Swaps in a nanobody directed at a bacterial DNA ligase

The target is the NAD-dependent DNA ligase of Candidatus Liberibacter solanacearum.

Target sequence: MTDFNTKLHNHLCSRGNLGNPLTDKERRQLKSLLKFEAKFLPTPRQLLKIINDFKPVSQLSFWEALIETEYLTKIVLHHRRWYYRLSDETPLLDADYDKIEIRIIKLAEHFPELYSLAHPIISEVGY

Starting nanobody binder, numbered sequentially along its chain: DVQLQASGGGSVQAGGSLRLSCVASQNLDSFSYMGWYRQVPGSQRERVALILSDRIDYAGSVEGRFTISRDNAKNSIYLQMNNLKPEDSAVYYCRALKDIFYWGQGTQVTVSS

Backbone model:
Amino acid sequence: MTDFNTKLHNHLCSRGNLGNPLTDKERRQLKSLLKFEAKFLPTPRQLLKIINDFKPVSQLSFWEALIETEYLTKIVLHHRRWYYRLSDETPLLDADYDKIEIRIIKLAEHFPELYSLAHPIISEVGY
Amino acid sequence: DVQLQASGGGSVQAGGSLRLSCVASQNLDSFSYMGWYRQVPGSQRERVALILSDRIDYAGSVEGRFTISRDNAKNSIYLQMNNLKPEDSAVYYCRALKDIFYWGQGTQVTVSS
Repeated sequence: MTDFNTKLHNHLCSRGNLGNPLTDKERRQLKSLLKFEAKFLPTPRQLLKIINDFKPVSQLSFWEALIETEYLTKIVLHHRRWYYRLSDETPLLDADYDKIEIRIIKLAEHFPELYSLAHPIISEVGY
Repeated sequence: DVQLQASGGGSVQAGGSLRLSCVASQNLDSFSYMGWYRQVPGSQRERVALILSDRIDYAGSVEGRFTISRDNAKNSIYLQMNNLKPEDSAVYYCRALKDIFYWGQGTQVTVSS
């Protein structure tokens, strides 16, 4: 069975069509999927609390770091699809999303085992 | 306060080479992340190459042609660009992470056929 999250990510963020605008149908489909995905993500207010409550990475267990990396990566990819694929309003300021990206990079720096999980965030700017 | 100064751009024929330099105002060991990005007008910046700790990654479109390197003694990162193609024409920026992301000023690369 194909990993749905990897397949969805590759479909929406893969740049076989880098620089190509979405059709109106594709924009509606992506927007519908992002609204559905948002039901399972922190609200903007909850996300600001998460950012403000970040503990130093050195104080995290490996399992806490794994959990943070997994969920924060999903949040950043969600934001990037709104910002870069739809060119639409985002629920948070760019500076707040930068804090999440920086957190993911610091997690991968401290726990090298997490690099592959964090790689889409570390290696890429924009889709 | 961090400052990054990129240089080395210019005009070159397809198949030619250029070497970009980015000089940091601080020791390179103070950065968790260093990289090169490029931007064609009207598009978003895209990653070309990066260094994170002992890992180096390249965009697929430049792998095998471009090499990122560092020289701690000169506080510099380099991008050696070989076998240049017209689609490599862009403004190139260096980027580094310490407490926040810092960007250098761009340096123009123009590759003519």

Every structure and outcome here comes from computation, not from measurement.

What happens when the binder takes threonine in place of Ser32, tyrosine in place of Arg95 and tyrosine in place of Asp99? Ser32, in CDR1, hydrogen-bonds to target Lys106 and Glu109. In CDR3, Arg95 grazes target Glu101 and Val125, and Asp99 grazes target Ile102.

Prediction: The variant is inferior to the starting design by the score. It cannot be placed reliably on the target, and no single swap can be blamed.

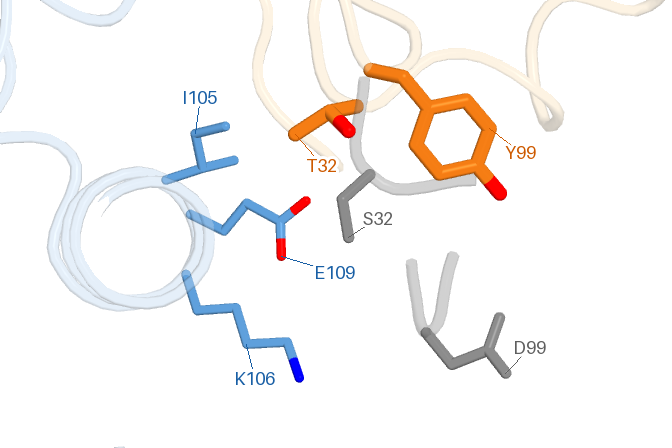
Threonine for Ser32 and tyrosine for Asp99 appear with target Ile105, Lys106 and Glu109, with old side chains gray, new ones orange and target residues blue. The close-ups each come from a single predicted structure, whose polar contacts are dashed; a bond that most other predictions lack is treated as absent in the text.

How does arginine in place of binder Lys98 fare? This CDR3 lysine hydrogen-bonds through its backbone to target Lys106.

Prediction: By the score the two are about level, so the starting design remains the current lead. Arginine keeps the same bond, probably because a backbone contact depends little on the side chain.

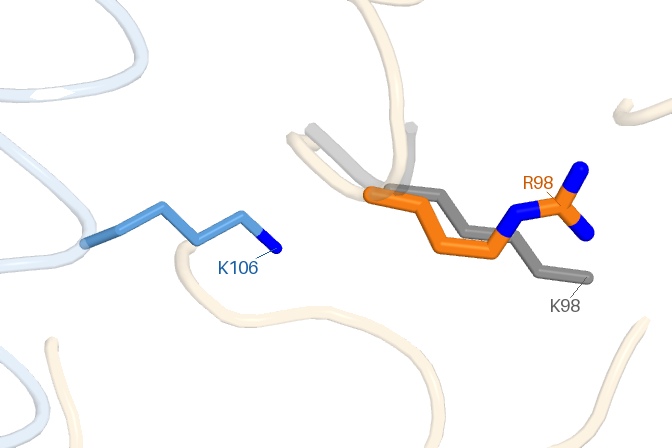
Arginine replaces binder Lys98 beside target Lys106.

What about tryptophan in place of binder Asp99, the CDR3 residue that just brushes target Ile102?

Prediction: This step is inferior by the score and yields no dependable pose. So faint an original contact does not explain the loss.

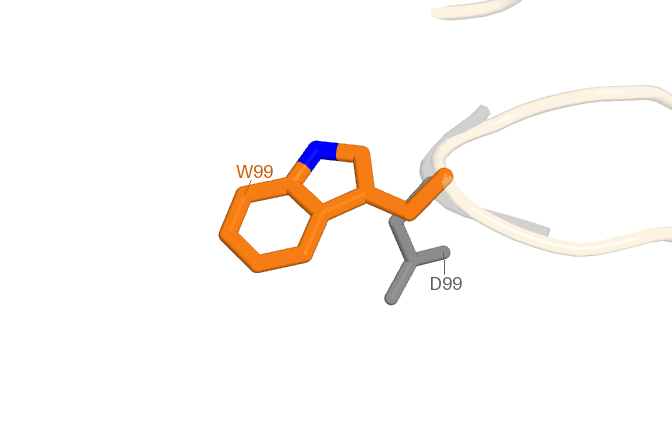
Tryptophan replaces Asp99, with the variant overlaid on the earlier design's pose and no target residue near enough to draw.

What follows from glutamate in place of binder Ser32, whose hydrogen bonds link CDR1 to target Lys106 and Glu109?

Prediction: Glutamate is inferior by the score, and its contacts are uncertain. Although it could pair with the lysine, it may be too long for the site or be repelled by target Glu109.

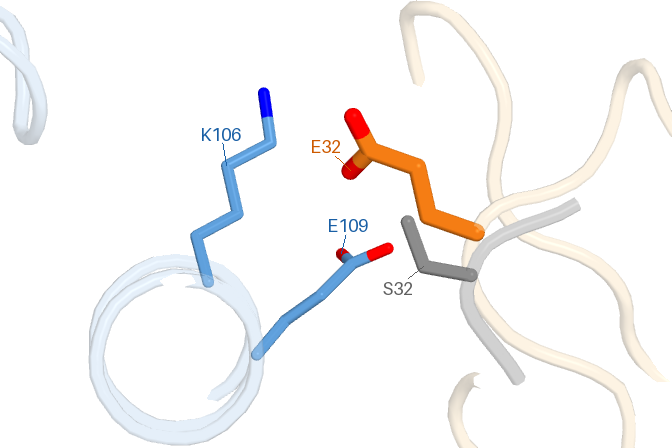
Glutamate replaces Ser32 near target Lys106 and Glu109.

How does the binder respond to valine in place of Ile100 and leucine in place of Phe101, both in CDR3? Ile100 grazes target Ile102, while Phe101 rests against Glu101, Ile102 and Ile105 on a target helix.

Prediction: The pair is inferior by the score, with no trustworthy placement. Smaller side chains may cover the helix less well, though the two swaps are not separated.

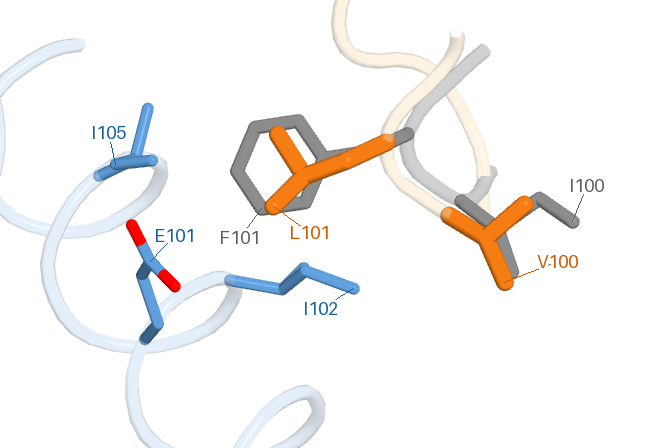
Leucine for Phe101 and valine for Ile100 appear with target Glu101, Ile102 and Ile105.

What comes of lysine in place of binder Arg55, a CDR2 residue lying against target Tyr115?

Prediction: Lysine is superior by the score, and this design becomes the current lead. Lys55 still meets Tyr115. Elsewhere, binder Tyr33 gains a hydrogen bond to the backbone of target Ile122, and binder Trp103 settles against target Val125. A slimmer side chain with the same charge may let the nanobody seat more closely.

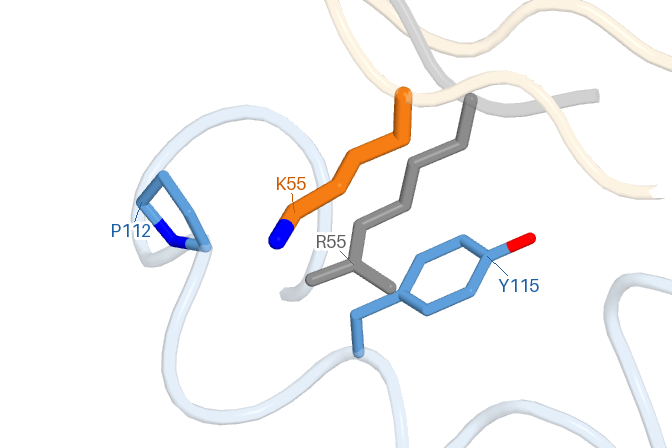
Lysine replaces Arg55 beside target Pro112 and Tyr115.

What does glutamate in place of binder Lys55 do, given that the lysine leans on target Tyr115?

Prediction: The result is far inferior by the score, and no clear binding arrangement emerges. An aromatic face tends to favor a nearby positive charge, so reversing the charge plausibly spoils this contact.

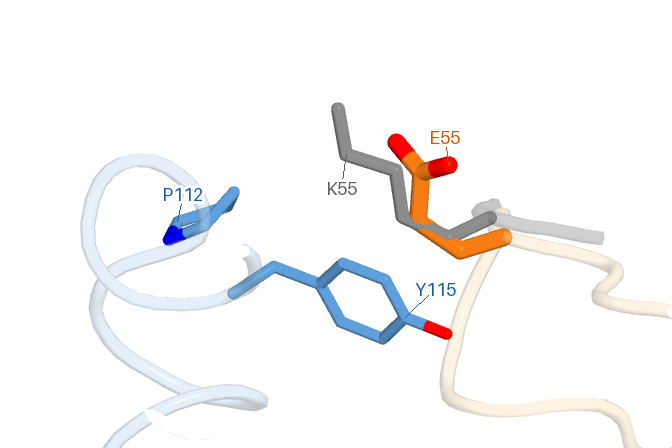
Glutamate replaces Lys55 near target Pro112 and Tyr115.

What if the binder's CDR2 takes arginine in place of Lys55 and leucine in place of Asp57? Lys55 contacts target Tyr115, and Asp57 hydrogen-bonds to target Tyr115 and His119.

Prediction: By the score this combination is inferior, and its pose is unresolved. Leucine's side chain cannot form the aspartate's bonds, but arginine already trails lysine, so leucine's share of the loss is unknown.

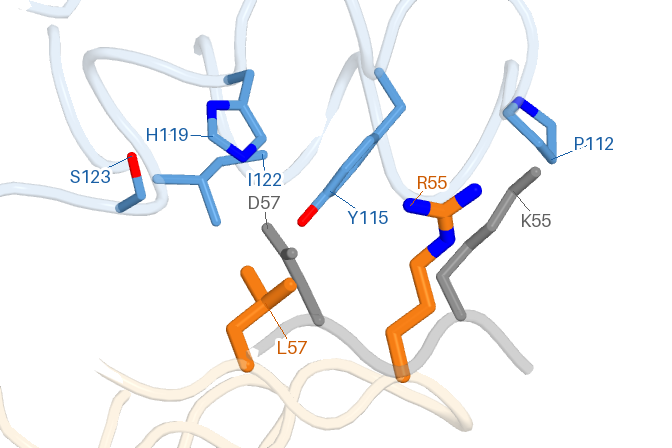
Leucine for Asp57 and arginine for Lys55 appear with target Pro112, Tyr115, His119, Ile122 and Ser123.

How does histidine in place of binder Arg95 compare? In the current lead, this CDR3 arginine only skims target Glu124 and Val125.

Prediction: The variant is far inferior by the score and lacks a reliable pose. The arginine's marginal contacts do not account for so large a drop.

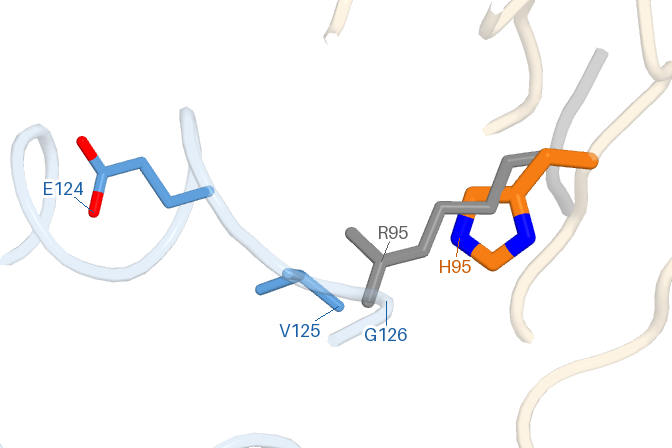
Histidine replaces Arg95 near target Glu124, Val125 and Gly126.

What is the effect of proline in place of binder Phe101, whose CDR3 ring now covers target Ile102 and Ile105?

Prediction: Proline is far inferior by the score, leaving the contacts undefined. It removes the aromatic ring and constrains the backbone, and either change could disturb the loop's fit against the helix.

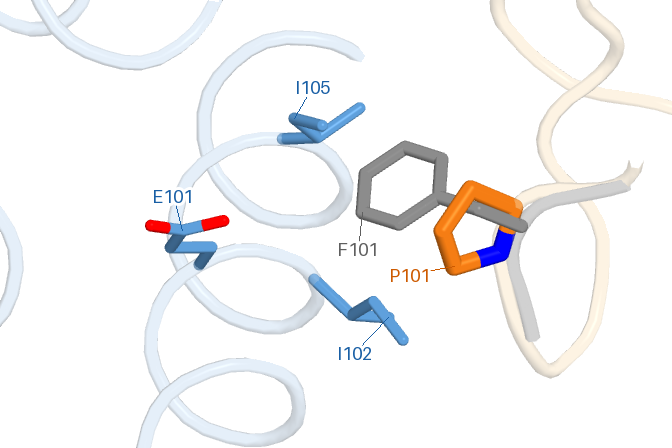
Proline replaces Phe101, overlaid on the earlier design's pose with target Glu101, Ile102 and Ile105.

Where does isoleucine in place of binder Asp57 leave the design? The CDR2 aspartate hydrogen-bonds to target Tyr115 and His119.

Prediction: It is inferior by the score, with no secure placement. This swap isolates position 57 and suggests that its polar bonds are worth more than added hydrophobic surface.

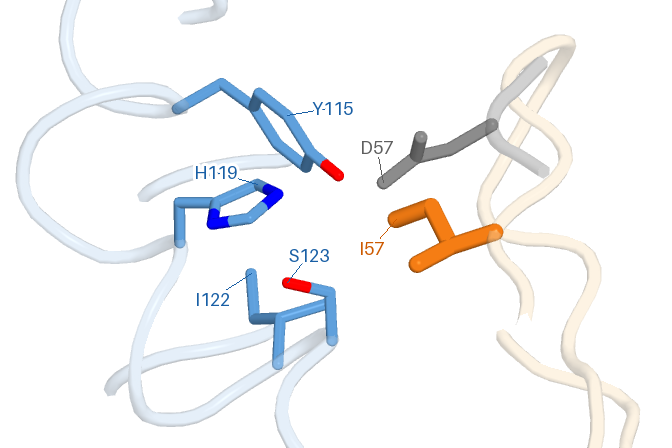
Isoleucine replaces Asp57 near target Tyr115, His119, Ile122 and Ser123.

How does valine in place of binder Lys55, the CDR2 neighbor of target Tyr115, turn out?

Prediction: Valine is inferior by the score, and the modelled complex is uncertain. Short and uncharged, it may lack both the reach and the charge that suit lysine to the tyrosine ring.

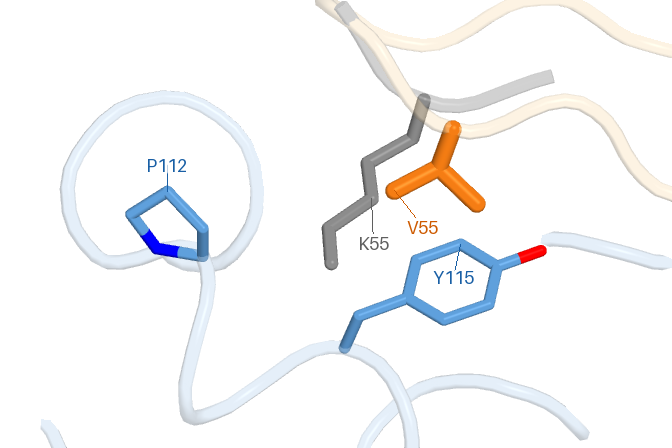
Valine replaces Lys55 beside target Pro112 and Tyr115.

What results when the binder has lysine in place of Tyr33, leucine in place of Lys55 and alanine in place of Phe101? Tyr33, in CDR1, lies against target Ile105 and hydrogen-bonds to the backbone of target Ile122. Lys55 meets target Tyr115, and Phe101 covers target Ile102 and Ile105.

Prediction: By the score the trio is far inferior, and it has no credible pose. Putting a charge among isoleucines while removing aromatic cover is probably costly, but the swaps cannot be judged individually.

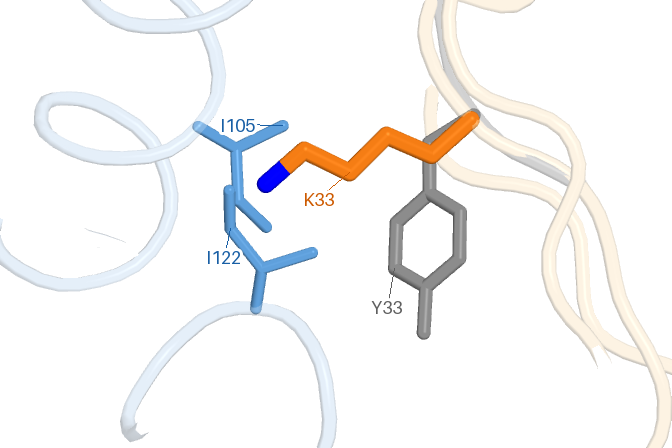
Lysine replaces Tyr33, overlaid on the earlier design's pose with target Ile105 and Ile122.

What results when the binder has leucine in place of Tyr33, histidine in place of Arg95 and threonine in place of Leu97? Tyr33 contacts target Ile105 and bonds to the backbone of target Ile122. In CDR3, Arg95 skims target Glu124 and Val125, and Leu97 rests on target Ile102 and Ile105.

Prediction: This design is far superior by the score, and all three swaps pass into the current lead. Leu33 nestles against target Ile105 and Ile122, His95 presses on target Val125, and Thr97 keeps the partners of Leu97. In the binder's framework, Tyr37 gains hydrogen bonds to the backbones of target Ser123 and Val125, while Arg47 loses its bond to the Ser123 backbone. Binder Phe101 also reaches target Asp98. Since histidine alone is far inferior, its value seems to depend on its neighbors, perhaps because smaller residues at 33 and 97 let the target loop approach.

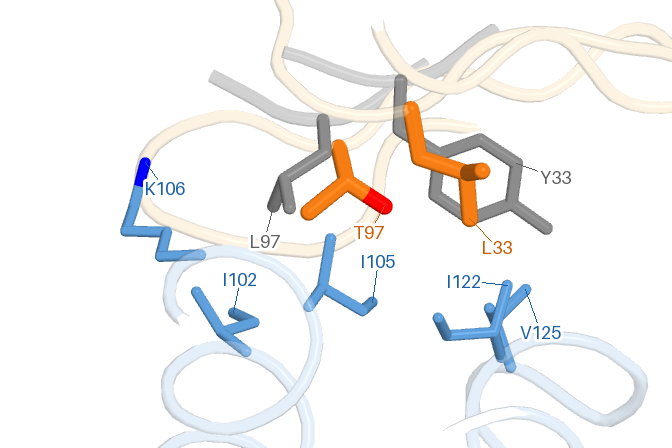
Leucine for Tyr33 and threonine for Leu97 appear with target Ile102, Ile105, Lys106, Ile122 and Val125.

What if the binder keeps Leu33 but takes arginine in place of His95 and leucine in place of Thr97? His95 sits against target Val125, and Thr97 against target Ile102 and Ile105.

Prediction: The reversal is inferior by the score, so His95 and Thr97 stay. Leucine meets the same isoleucines, but arginine hardly reaches Val125. Binder Tyr37 loses its new bonds, and binder Phe101 leaves target Asp98. Binder Arg47 regains its bond, and binder Ser32 and Gln44 come to rest on target Lys106 and Tyr127 respectively, apparently without compensating. His95 and Thr97 thus seem useful as a pair alongside Leu33.

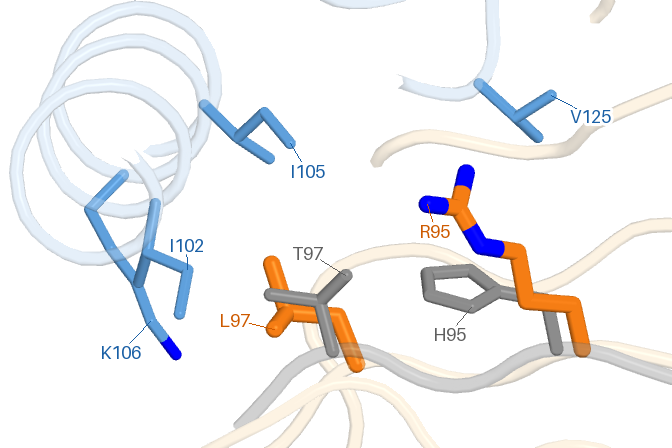
Leucine for Thr97 and arginine for His95 appear with target Ile102, Ile105, Lys106 and Val125.

How does the binder fare with histidine in place of Leu52 and tyrosine in place of Phe101? Leu52, in CDR2, contacts target Ala108, Glu109 and Tyr115. Phe101 now lies among target Asp98, Glu101, Ile102, Ile105, Val125 and Gly126.

Prediction: The variant is superior by the score and becomes the current lead. His52 keeps the leucine's contacts, adds target Ile122 and hydrogen-bonds to the backbone of target Ile105. Tyr101 hydrogen-bonds to target Glu101 and retains the ring's other partners except Ile105. Binder Arg47 recovers its bond to the target Ser123 backbone, binder Asp57 closes against target His119, and binder Thr97 leaves target Ile105. Each new ring appears to add a polar bond while preserving most packing, though neither can be credited alone.

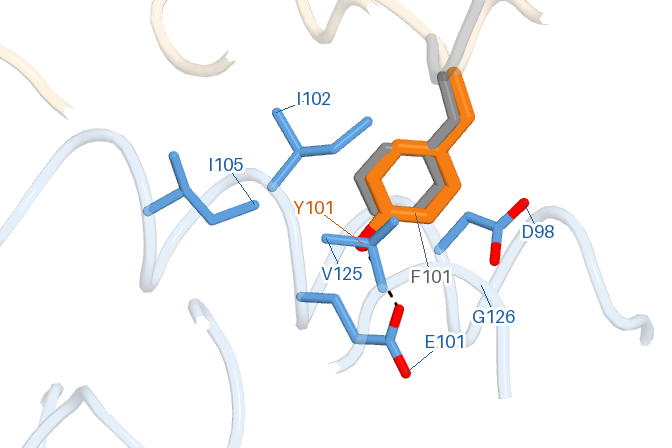
Tyrosine replaces binder Phe101 among target Asp98, Glu101, Ile102, Ile105, Val125 and Gly126.

This last design is the best overall, far superior to the start by the score and with a confidently predicted interface. It carries Leu33, His52, Lys55, His95, Thr97 and Tyr101.

Final sequence: DVQLQASGGGSVQAGGSLRLSCVASQNLDSFSLMGWYRQVPGSQRERVALIHSDKIDYAGSVEGRFTISRDNAKNSIYLQMNNLKPEDSAVYYCHATKDIYYWGQGTQVTVSS

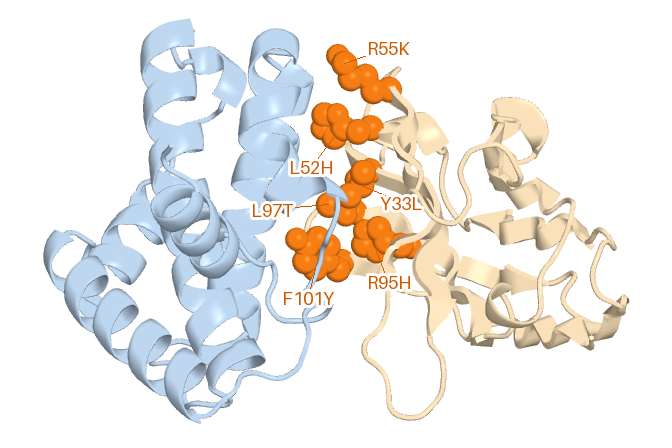
The whole final complex shows the target in pale blue and the binder in pale orange, with side chains that differ from the start as orange spheres.

The predictions favor a binder that covers the target's hydrophobic Ile102, Ile105, Ile122 and Val125 and forms hydrogen bonds around them. Binder Leu33, His95 and Thr97 provide compact cover as a set, with framework Trp103 also on Val125. Rings that can hydrogen-bond are favored jointly at binder positions 52 and 101, while framework Tyr37 and Arg47 bond to the target backbone at Val125 and Ser123. The preferred binder also has a small polar Ser32 facing target Lys106 and Glu109, a positive Lys55 against target Tyr115, and Asp57 bonded to target His119.

The predictions disfavor glutamate at binder positions 32 and 55, valine at 55, a greasy side chain at 57, tryptophan at 99 and histidine at 95 without its accompanying swaps. Every variant lacking an aromatic ring at binder position 101 is also inferior, though only proline is tried alone.